# A nanobody against the Dok-7 PH domain

The nanobody covers a leucine-rich stretch of β-strands, and the loops around it, on the PH domain of Dok-7 from Takifugu rubripes. Its CDR2 and CDR3 loops make most of the contacts, joined by some framework residues. Nothing here rests on measurement: every structure and every effect is a prediction.

Target sequence: SVVVEGYARLRDGKKWKTRWLVLRKPSPVADCLLLLVFKDKSDKVQGNKERLSATLEELCGLEVGPWYEGVAFTLAILCLTQTTLLGFDSKEALLAWDARLRYSLG

Starting nanobody: QWQLVESGGGLVQAGGSLRLSCTASGFTFSNYLMGWYRQTAGNEREWVAFIFPRGNPHYADSVKGRFTISRDNAKNTVYLQMNSLKPEDTAVYYCAATELGFGSELHWGQGTPVTVSS

Backbone model:
Amino acid sequence: SVVVEGYARLRDGKKWKTRWLVLRKPSPVADCLLLLVFKDKSDKVQGNKERLSATLEELCGLEVGPWYEGVAFTLAILCLTQTTLLGFDSKEALLAWDARLRYSLG
Amino acid sequence: QWQLVESGGGLVQAGGSLRLSCTASGFTFSNYLMGWYRQTAGNEREWVAFIFPRGNPHYADSVKGRFTISRDNAKNTVYLQMNSLKPEDTAVYYCAATELGFGSELHWGQGTPVTVSS
């Protein structure tokens, strides 16, 4: 099921890239997240193939980060073997994503 | 190429303190998220703490208030000050480094053993 989706900046290849992101759980009891990355909302809505997908396993934490590389509102998804860093244009968007992810992950 | 070398582990009595150090080479230390993980035999590694490039620290609930992570970017070194140690803190402690972002790999040191005796 989808935990949260929408436009956000994704830190990828040492650059911020605006993408339509979908974060979902593979099942209601899963302790991992699936990240699906689309160029835009229209690609997701039309069922086009995502640009990227990743399983975010062994979650260590979800942390509101500081300003990073020109983006003031960041959220880090910390896993044992990787990090995923999201950026937002407002504190309100950041806090909404943080809350939805924290609720879903327990 | 990448090298992380931990030091400062050892044997300490419960209630005691240790300070771990991790010196990095082969990358631009100041751009990296630095952290500490720990592992006991037969278990997965457990996250302990992260420190952002600009010095914002974050901790696992099990160590909050007892452990302090810090970094000295001029010395390419990250530290873990461990106070009020408990026997359950016994583990091999690993330094970790990654750039922030999707697709970044987490790099590990060789580990430094810490034993906390009753």
């Amino acid at each position: 099921s989808v935990v949260v989706e929408g436009y956000a900046r994704l830190r990828d290849g040492k650059k911020w890239k605006t993408r339509w992101l979908v974060l979902r759980k593979p099942s209601p009891v899963a302790d991992c997240l699936l990240l699906l990355v689309f160029k835009d909302k229209s690609d997701k809505v039309q069922g086009n193939k995502e640009r990227l997908s990743a399983t975010l396993e062994e979650l260590c934490g979800l942390e509101v980060g500081p300003w990073y590389e020109g983006v003031a509102f960041t959220l880090a998804i910390l896993c044992l073997t990787q990090t995923t860093l999201l950026g937002f244009d407002s504190k309100e968007a950041l806090l909404a994503w943080d809350a939805r992810l924290r609720y879903s992950l327990g | 190429q990448w090298q992380l070398v931990e030091s400062g582990g050892g044997l300490v009595q419960a209630g005691g303190s240790l300070r771990l150090s991790c010196t990095a080479s082969g990358f631009t230390f100041s751009n990296y998220l630095m952290g500490w993980y720990r592992q006991t035999a037969g278990n997965e590694r457990e996250w302990v703490a992260f420190i952002f490039p600009r010095g914002n620290p974050h901790y696992a609930d099990s160590v909050k208030g007892r452990f302090t992570i810090s970094r000295d970017n001029a010395k390419n070194t990250v530290y873990l000050q461990m106070n009020s140690l408990k026997p359950e803190d016994t583990a091999v402690y690993y330094c970790a480094a990654t750039e922030l972002g999707f697709g970044s790999e987490l790099h590990w040191g060789q580990g430094t053993p810490v034993t906390v005796s009753s």

Residues are numbered sequentially along each chain, not by an antibody scheme. Each variant is built on and compared with the baseline, the best design so far.

## CDR2 and the tip of CDR3

What happens when the binder's CDR2 takes the swap histidine 58 to leucine?

Prediction: The swap is predicted to be neutral, so the baseline stays. Leu58 still rests against target Glu63 but cannot hydrogen-bond to it as histidine does, which suggests that this bond is worth little. Elsewhere, binder Phe52 gains target Leu85, while binder Phe102 loses target Asp12.

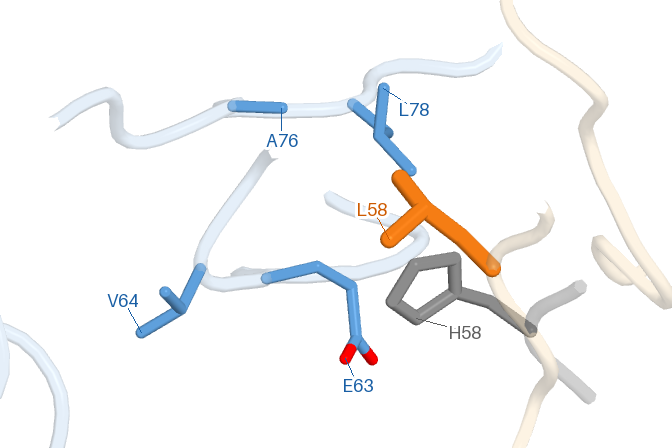
Histidine 58 (gray) to leucine (orange), with target Glu63, Val64, Ala76 and Leu78 in blue. Only one of the repeated predictions is pictured each time, with dashes for its possible hydrogen bonds; the description keeps to bonds found in a majority of the models.

How does changing glycine 101 to tyrosine in CDR3 affect the binder?

Prediction: This variant is predicted to bind more weakly and is set aside. Gly101 hydrogen-bonds through its backbone to target Thr83, whereas the tyrosine variant cannot be placed reliably. A backbone lying so close to the target may leave no room for a large ring.

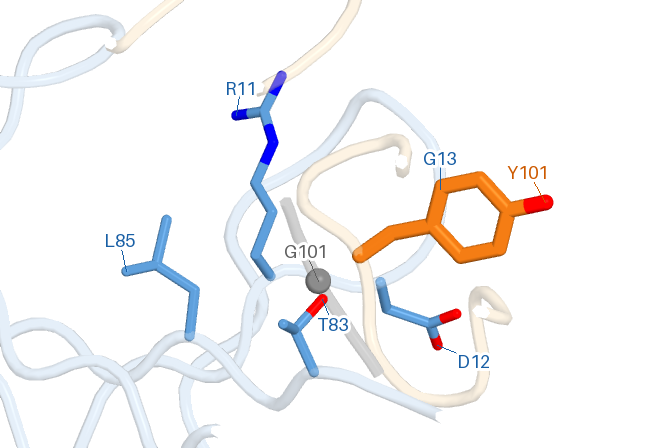
Glycine 101 to tyrosine, with target Arg11, Asp12, Gly13, Thr83 and Leu85.

What follows from changing the binder's phenylalanine 102 to aspartate?

Prediction: The swap is predicted to weaken binding greatly. Phe102 nestles among target Leu10, Asp12, Leu35, Leu52 and Ala54, and its backbone pairs with that of target Arg11. No trustworthy arrangement emerges with aspartate, probably because a short, charged side chain is costly to bury in this largely hydrophobic pocket.

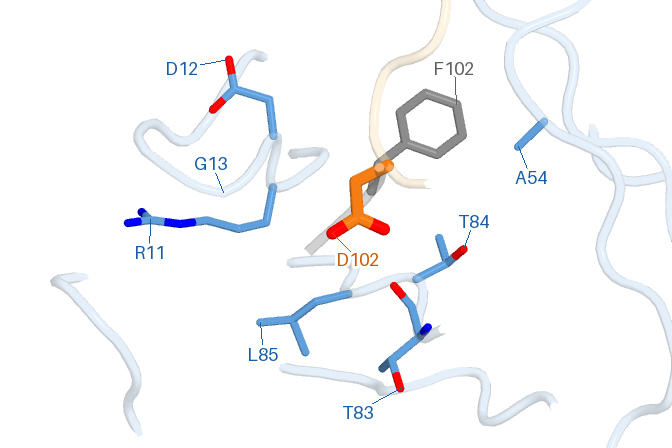
Phenylalanine 102 to aspartate, with target residues including Arg11, Asp12 and Ala54.

And if the binder's leucine 100 goes to tyrosine?

Prediction: The change is predicted to be deleterious. Leu100 lies against target Tyr68 and Leu85. Where the tyrosine sits is uncertain, but its longer, rigid ring may fit this space poorly.

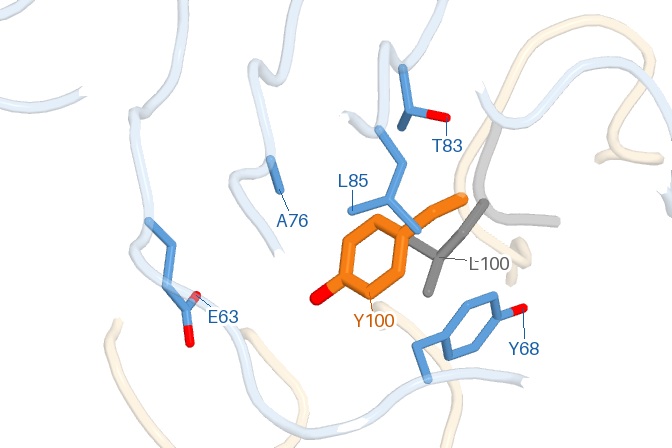
Leucine 100 to tyrosine, with target Glu63, Tyr68, Ala76, Thr83 and Leu85.

Back in CDR2, what does histidine 58 to asparagine do?

Prediction: Binding is predicted to stay about the same, and the starting design remains the baseline. Asn58 trades histidine's contacts with target Glu63 for a hydrogen bond to the backbone of target Val64, plausibly an even exchange. Binder Phe102 again loses touch with target Asp12.

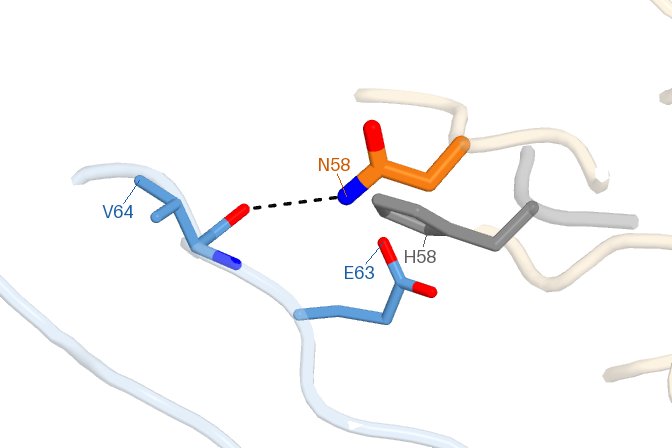
Histidine 58 to asparagine, beside target Glu63 and Val64.

## The target loops around Thr81 and Tyr68

Farther along CDR3, what comes of leucine 106 to phenylalanine?

Prediction: This variant is predicted to bind far more tightly and becomes the baseline. Leu106 touches target Thr81 and shares a backbone hydrogen bond with it. Phe106 gives up that bond but spreads across target Thr81, Gln82 and Thr83. The broader cover of a flat ring seems to outweigh the loss.

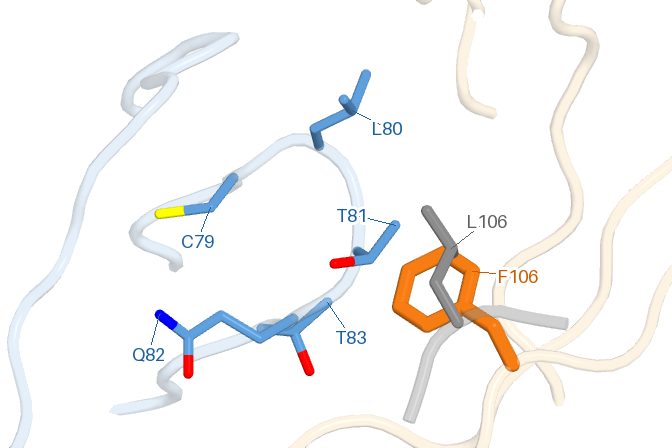
Leucine 106 to phenylalanine, with the target stretch from Cys79 to Thr83.

How does the binder respond to arginine 54 to tyrosine in CDR2?

Prediction: The swap is predicted to be neutral and is not kept. In this baseline Arg54 touches target Pro66, while Tyr54 also reaches Trp67 and Tyr68. The wider contact brings no evident gain, for reasons the contacts do not reveal.

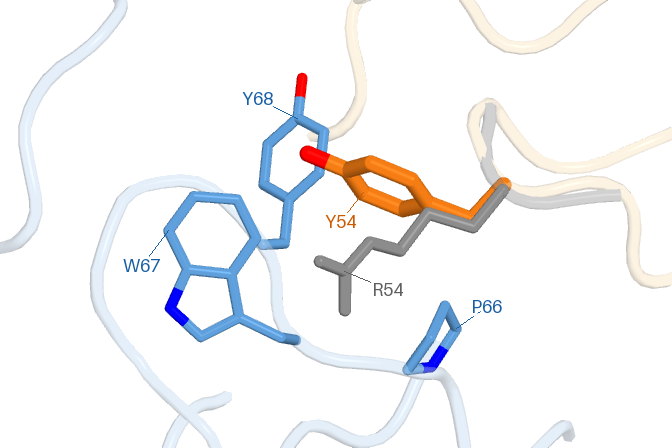
Arginine 54 to tyrosine, with target Pro66, Trp67 and Tyr68.

In CDR1, what is the effect of asparagine 31 to tryptophan?

Prediction: Tryptophan is predicted to weaken binding. It leans on target Glu69, replacing asparagine's hydrogen bond to that residue, while binder Asn56 gains a hydrogen bond to target Glu63. The bulky ring may be awkward beside this charged loop residue.

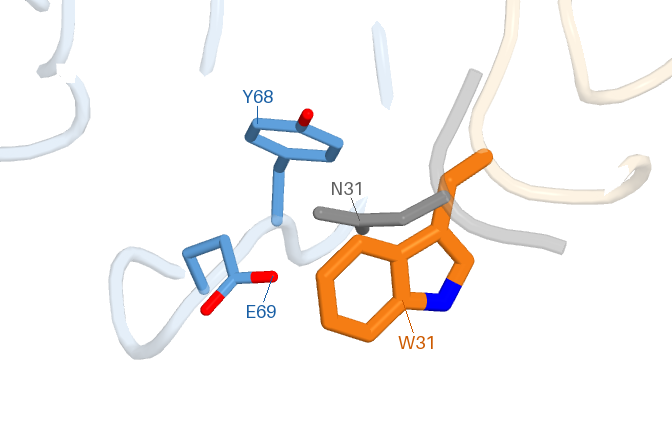
Asparagine 31 to tryptophan, beside target Tyr68 and Glu69.

## CDR3 against the strands

What if the binder's leucine 100 changes to valine?

Prediction: The variant is predicted to bind more weakly. In this baseline Leu100 contacts target Tyr68, Thr83 and Leu85, and its backbone hydrogen-bonds to Tyr68. Valine keeps only Leu85, apparently being too short to span the site. The bond from binder Asn31 to target Glu69 also disappears.

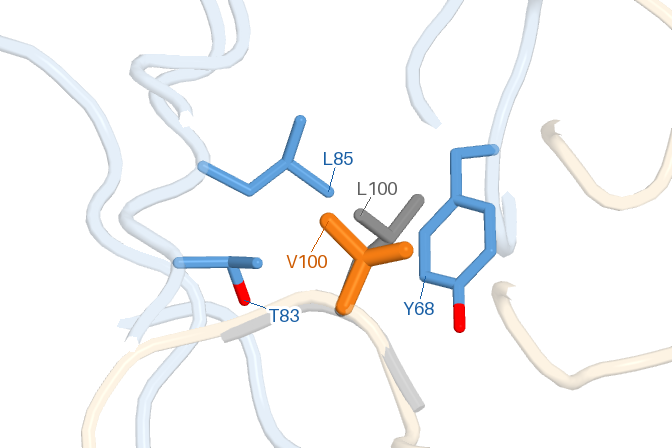
Leucine 100 to valine, with target Tyr68, Thr83 and Leu85.

At the same position, how does leucine 100 to serine fare?

Prediction: Serine is predicted to be strongly deleterious. Its placement is too uncertain to say which of leucine's contacts with target Tyr68, Thr83 and Leu85 survive. Taken with tyrosine and valine, it suggests a site suited to both the shape and the hydrophobicity of leucine.

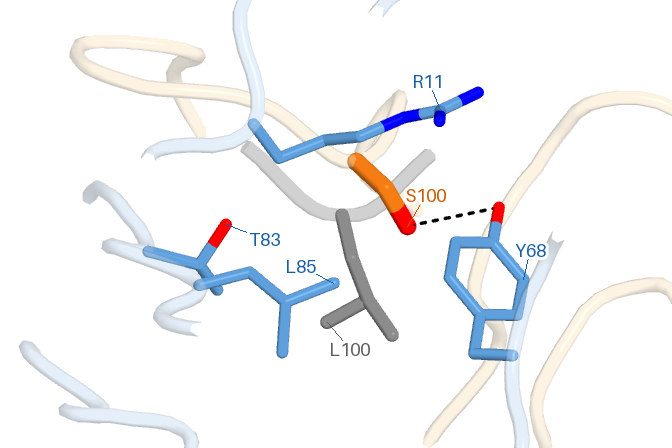
Leucine 100 to serine, with target Arg11, Tyr68, Thr83 and Leu85.

What does phenylalanine 102 to proline do to the binder?

Prediction: The variant is predicted to bind much more weakly. Phe102 fills its pocket, here also touching target Thr84, and pairs backbones with target Arg11 and Gly13. The proline variant yields no dependable structure. Like aspartate, proline lacks the large aromatic ring, and its missing backbone NH may also disrupt the pairing.

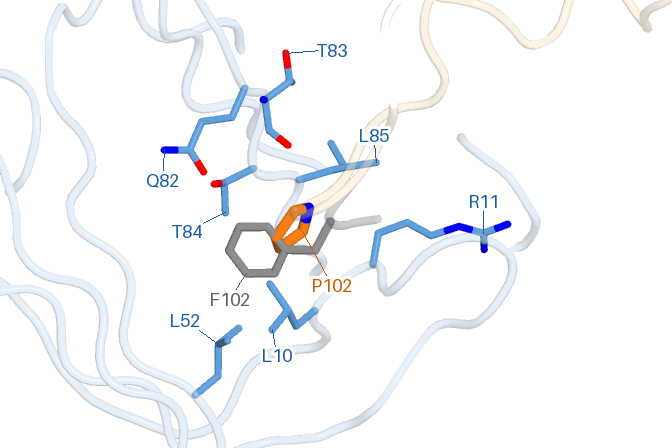
Phenylalanine 102 to proline, with target residues including Leu10, Arg11, Leu52 and Thr84.

## The surface beneath CDR1 and CDR2

What results from leucine 33 to tryptophan in CDR1?

Prediction: The swap is predicted to weaken binding sharply. Leu33 only grazes target Leu78 and Thr83, and Trp33 merely brushes Ala76. Binder Asn31 and Tyr37 lose their hydrogen bonds to target Glu69 and Leu80, and binder Arg54 leaves target Pro66. Although binder Phe50 gains target Glu63 and binder Phe106 gains target Leu80, the scattered changes suggest that the added bulk unsettles the whole interface.

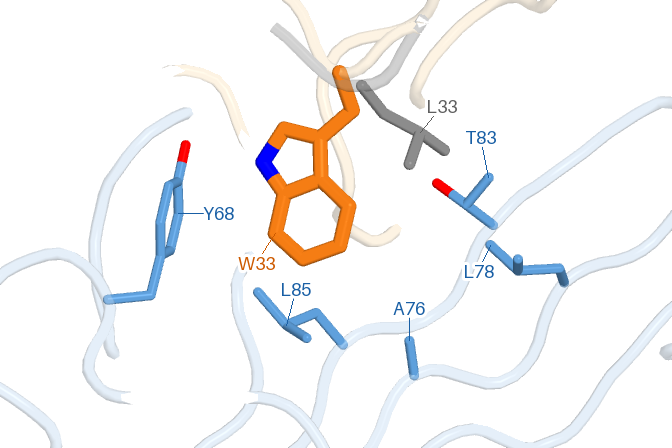
Leucine 33 to tryptophan, with target Tyr68, Ala76, Leu78, Thr83 and Leu85.

How does phenylalanine 50 to leucine in CDR2 compare with the baseline?

Prediction: It is predicted to be deleterious. Both side chains meet target Leu78, so the contacts leave the difference unexplained. The ring may simply fill the space more fully.

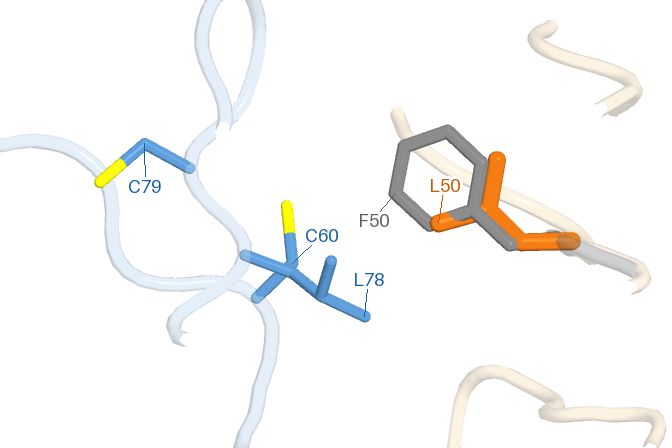
Phenylalanine 50 to leucine, with target Cys60, Leu78 and Cys79.

With Phe106 in the binder, what does histidine 58 to leucine do?

Prediction: This time the swap is predicted to strengthen binding, and the variant becomes the baseline. Leu58 keeps histidine's contact with target Gly61 and drops the hydrogen bond to target Glu63, which does not account for a gain. Since the same swap is neutral in the starting design, its value appears to depend on the rest of the binder.

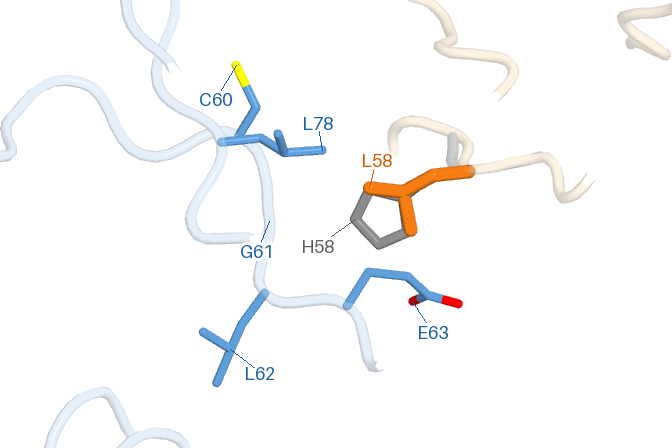
Histidine 58 to leucine, with target Cys60 through Glu63 and Leu78.

What about asparagine 31 to isoleucine in CDR1?

Prediction: Binding is predicted to be essentially unchanged, so Asn31 stays. Ile31 retains the backbone hydrogen bond to target Tyr68 but loses the packing against it and the bond to target Glu69. That bond therefore looks dispensable, pointing to bulk as tryptophan's likelier problem.

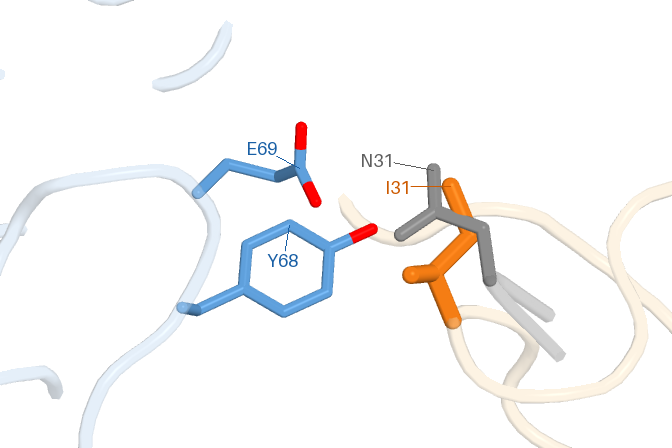
Asparagine 31 to isoleucine, beside target Tyr68 and Glu69.

What happens with proline 57 to threonine in CDR2?

Prediction: The variant is predicted to bind more tightly and is carried forward. Pro57 has no lasting contact with the target, while Thr57 just reaches target Glu63, and binder Asn56 now settles against that residue too. The benefit may be indirect, with the loss of proline letting the loop adjust.

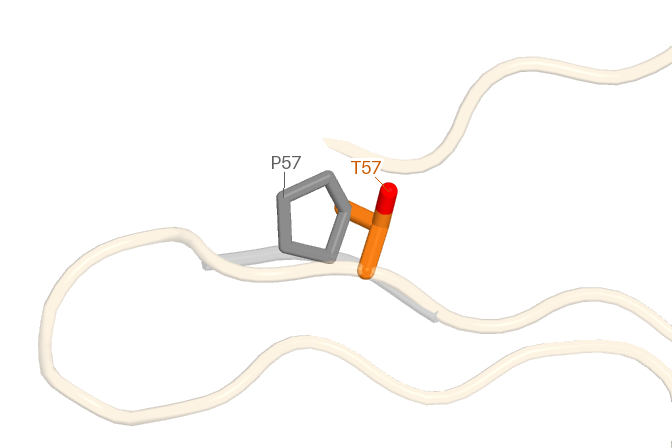
Proline 57 to threonine, with no target residue near enough to show.

## The whole interface

The best design combines proline 57 to threonine, histidine 58 to leucine and leucine 106 to phenylalanine. It is predicted to bind far more tightly than the start, and its interface is modelled with confidence.

Final nanobody: QWQLVESGGGLVQAGGSLRLSCTASGFTFSNYLMGWYRQTAGNEREWVAFIFPRGNTLYADSVKGRFTISRDNAKNTVYLQMNSLKPEDTAVYYCAATELGFGSEFHWGQGTPVTVSS

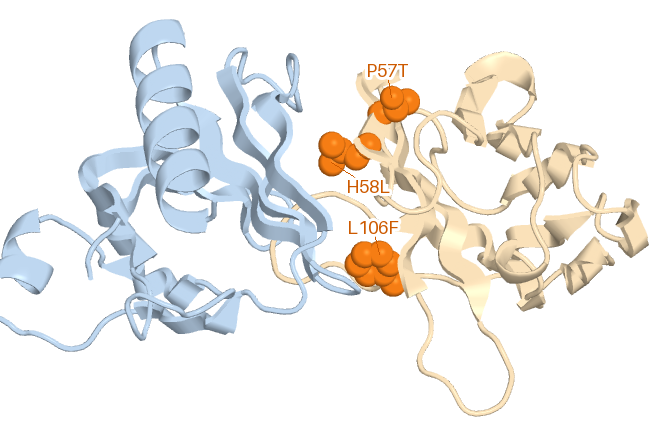
The final complex, with the target pale blue, the binder pale orange and the changed side chains as orange spheres.

The predictions favor a binder anchored by CDR3: phenylalanine at 102 in the pocket lined by target Leu10, Leu35 and Leu52, leucine at 100 against target Tyr68 and Leu85, glycine at 101, and phenylalanine at 106 across target Thr81 to Thr83. In CDR2 they favor Phe50 and, in this setting, Leu58, both touching target Leu78 in the final model, along with threonine over proline at 57. Binder positions 54 and 31 are more forgiving, accepting tyrosine and isoleucine respectively.

The predictions argue against tryptophan at binder positions 31 and 33, tyrosine at 100 or 101, smaller side chains at 50 or 100, and aspartate or proline in place of the ring at 102.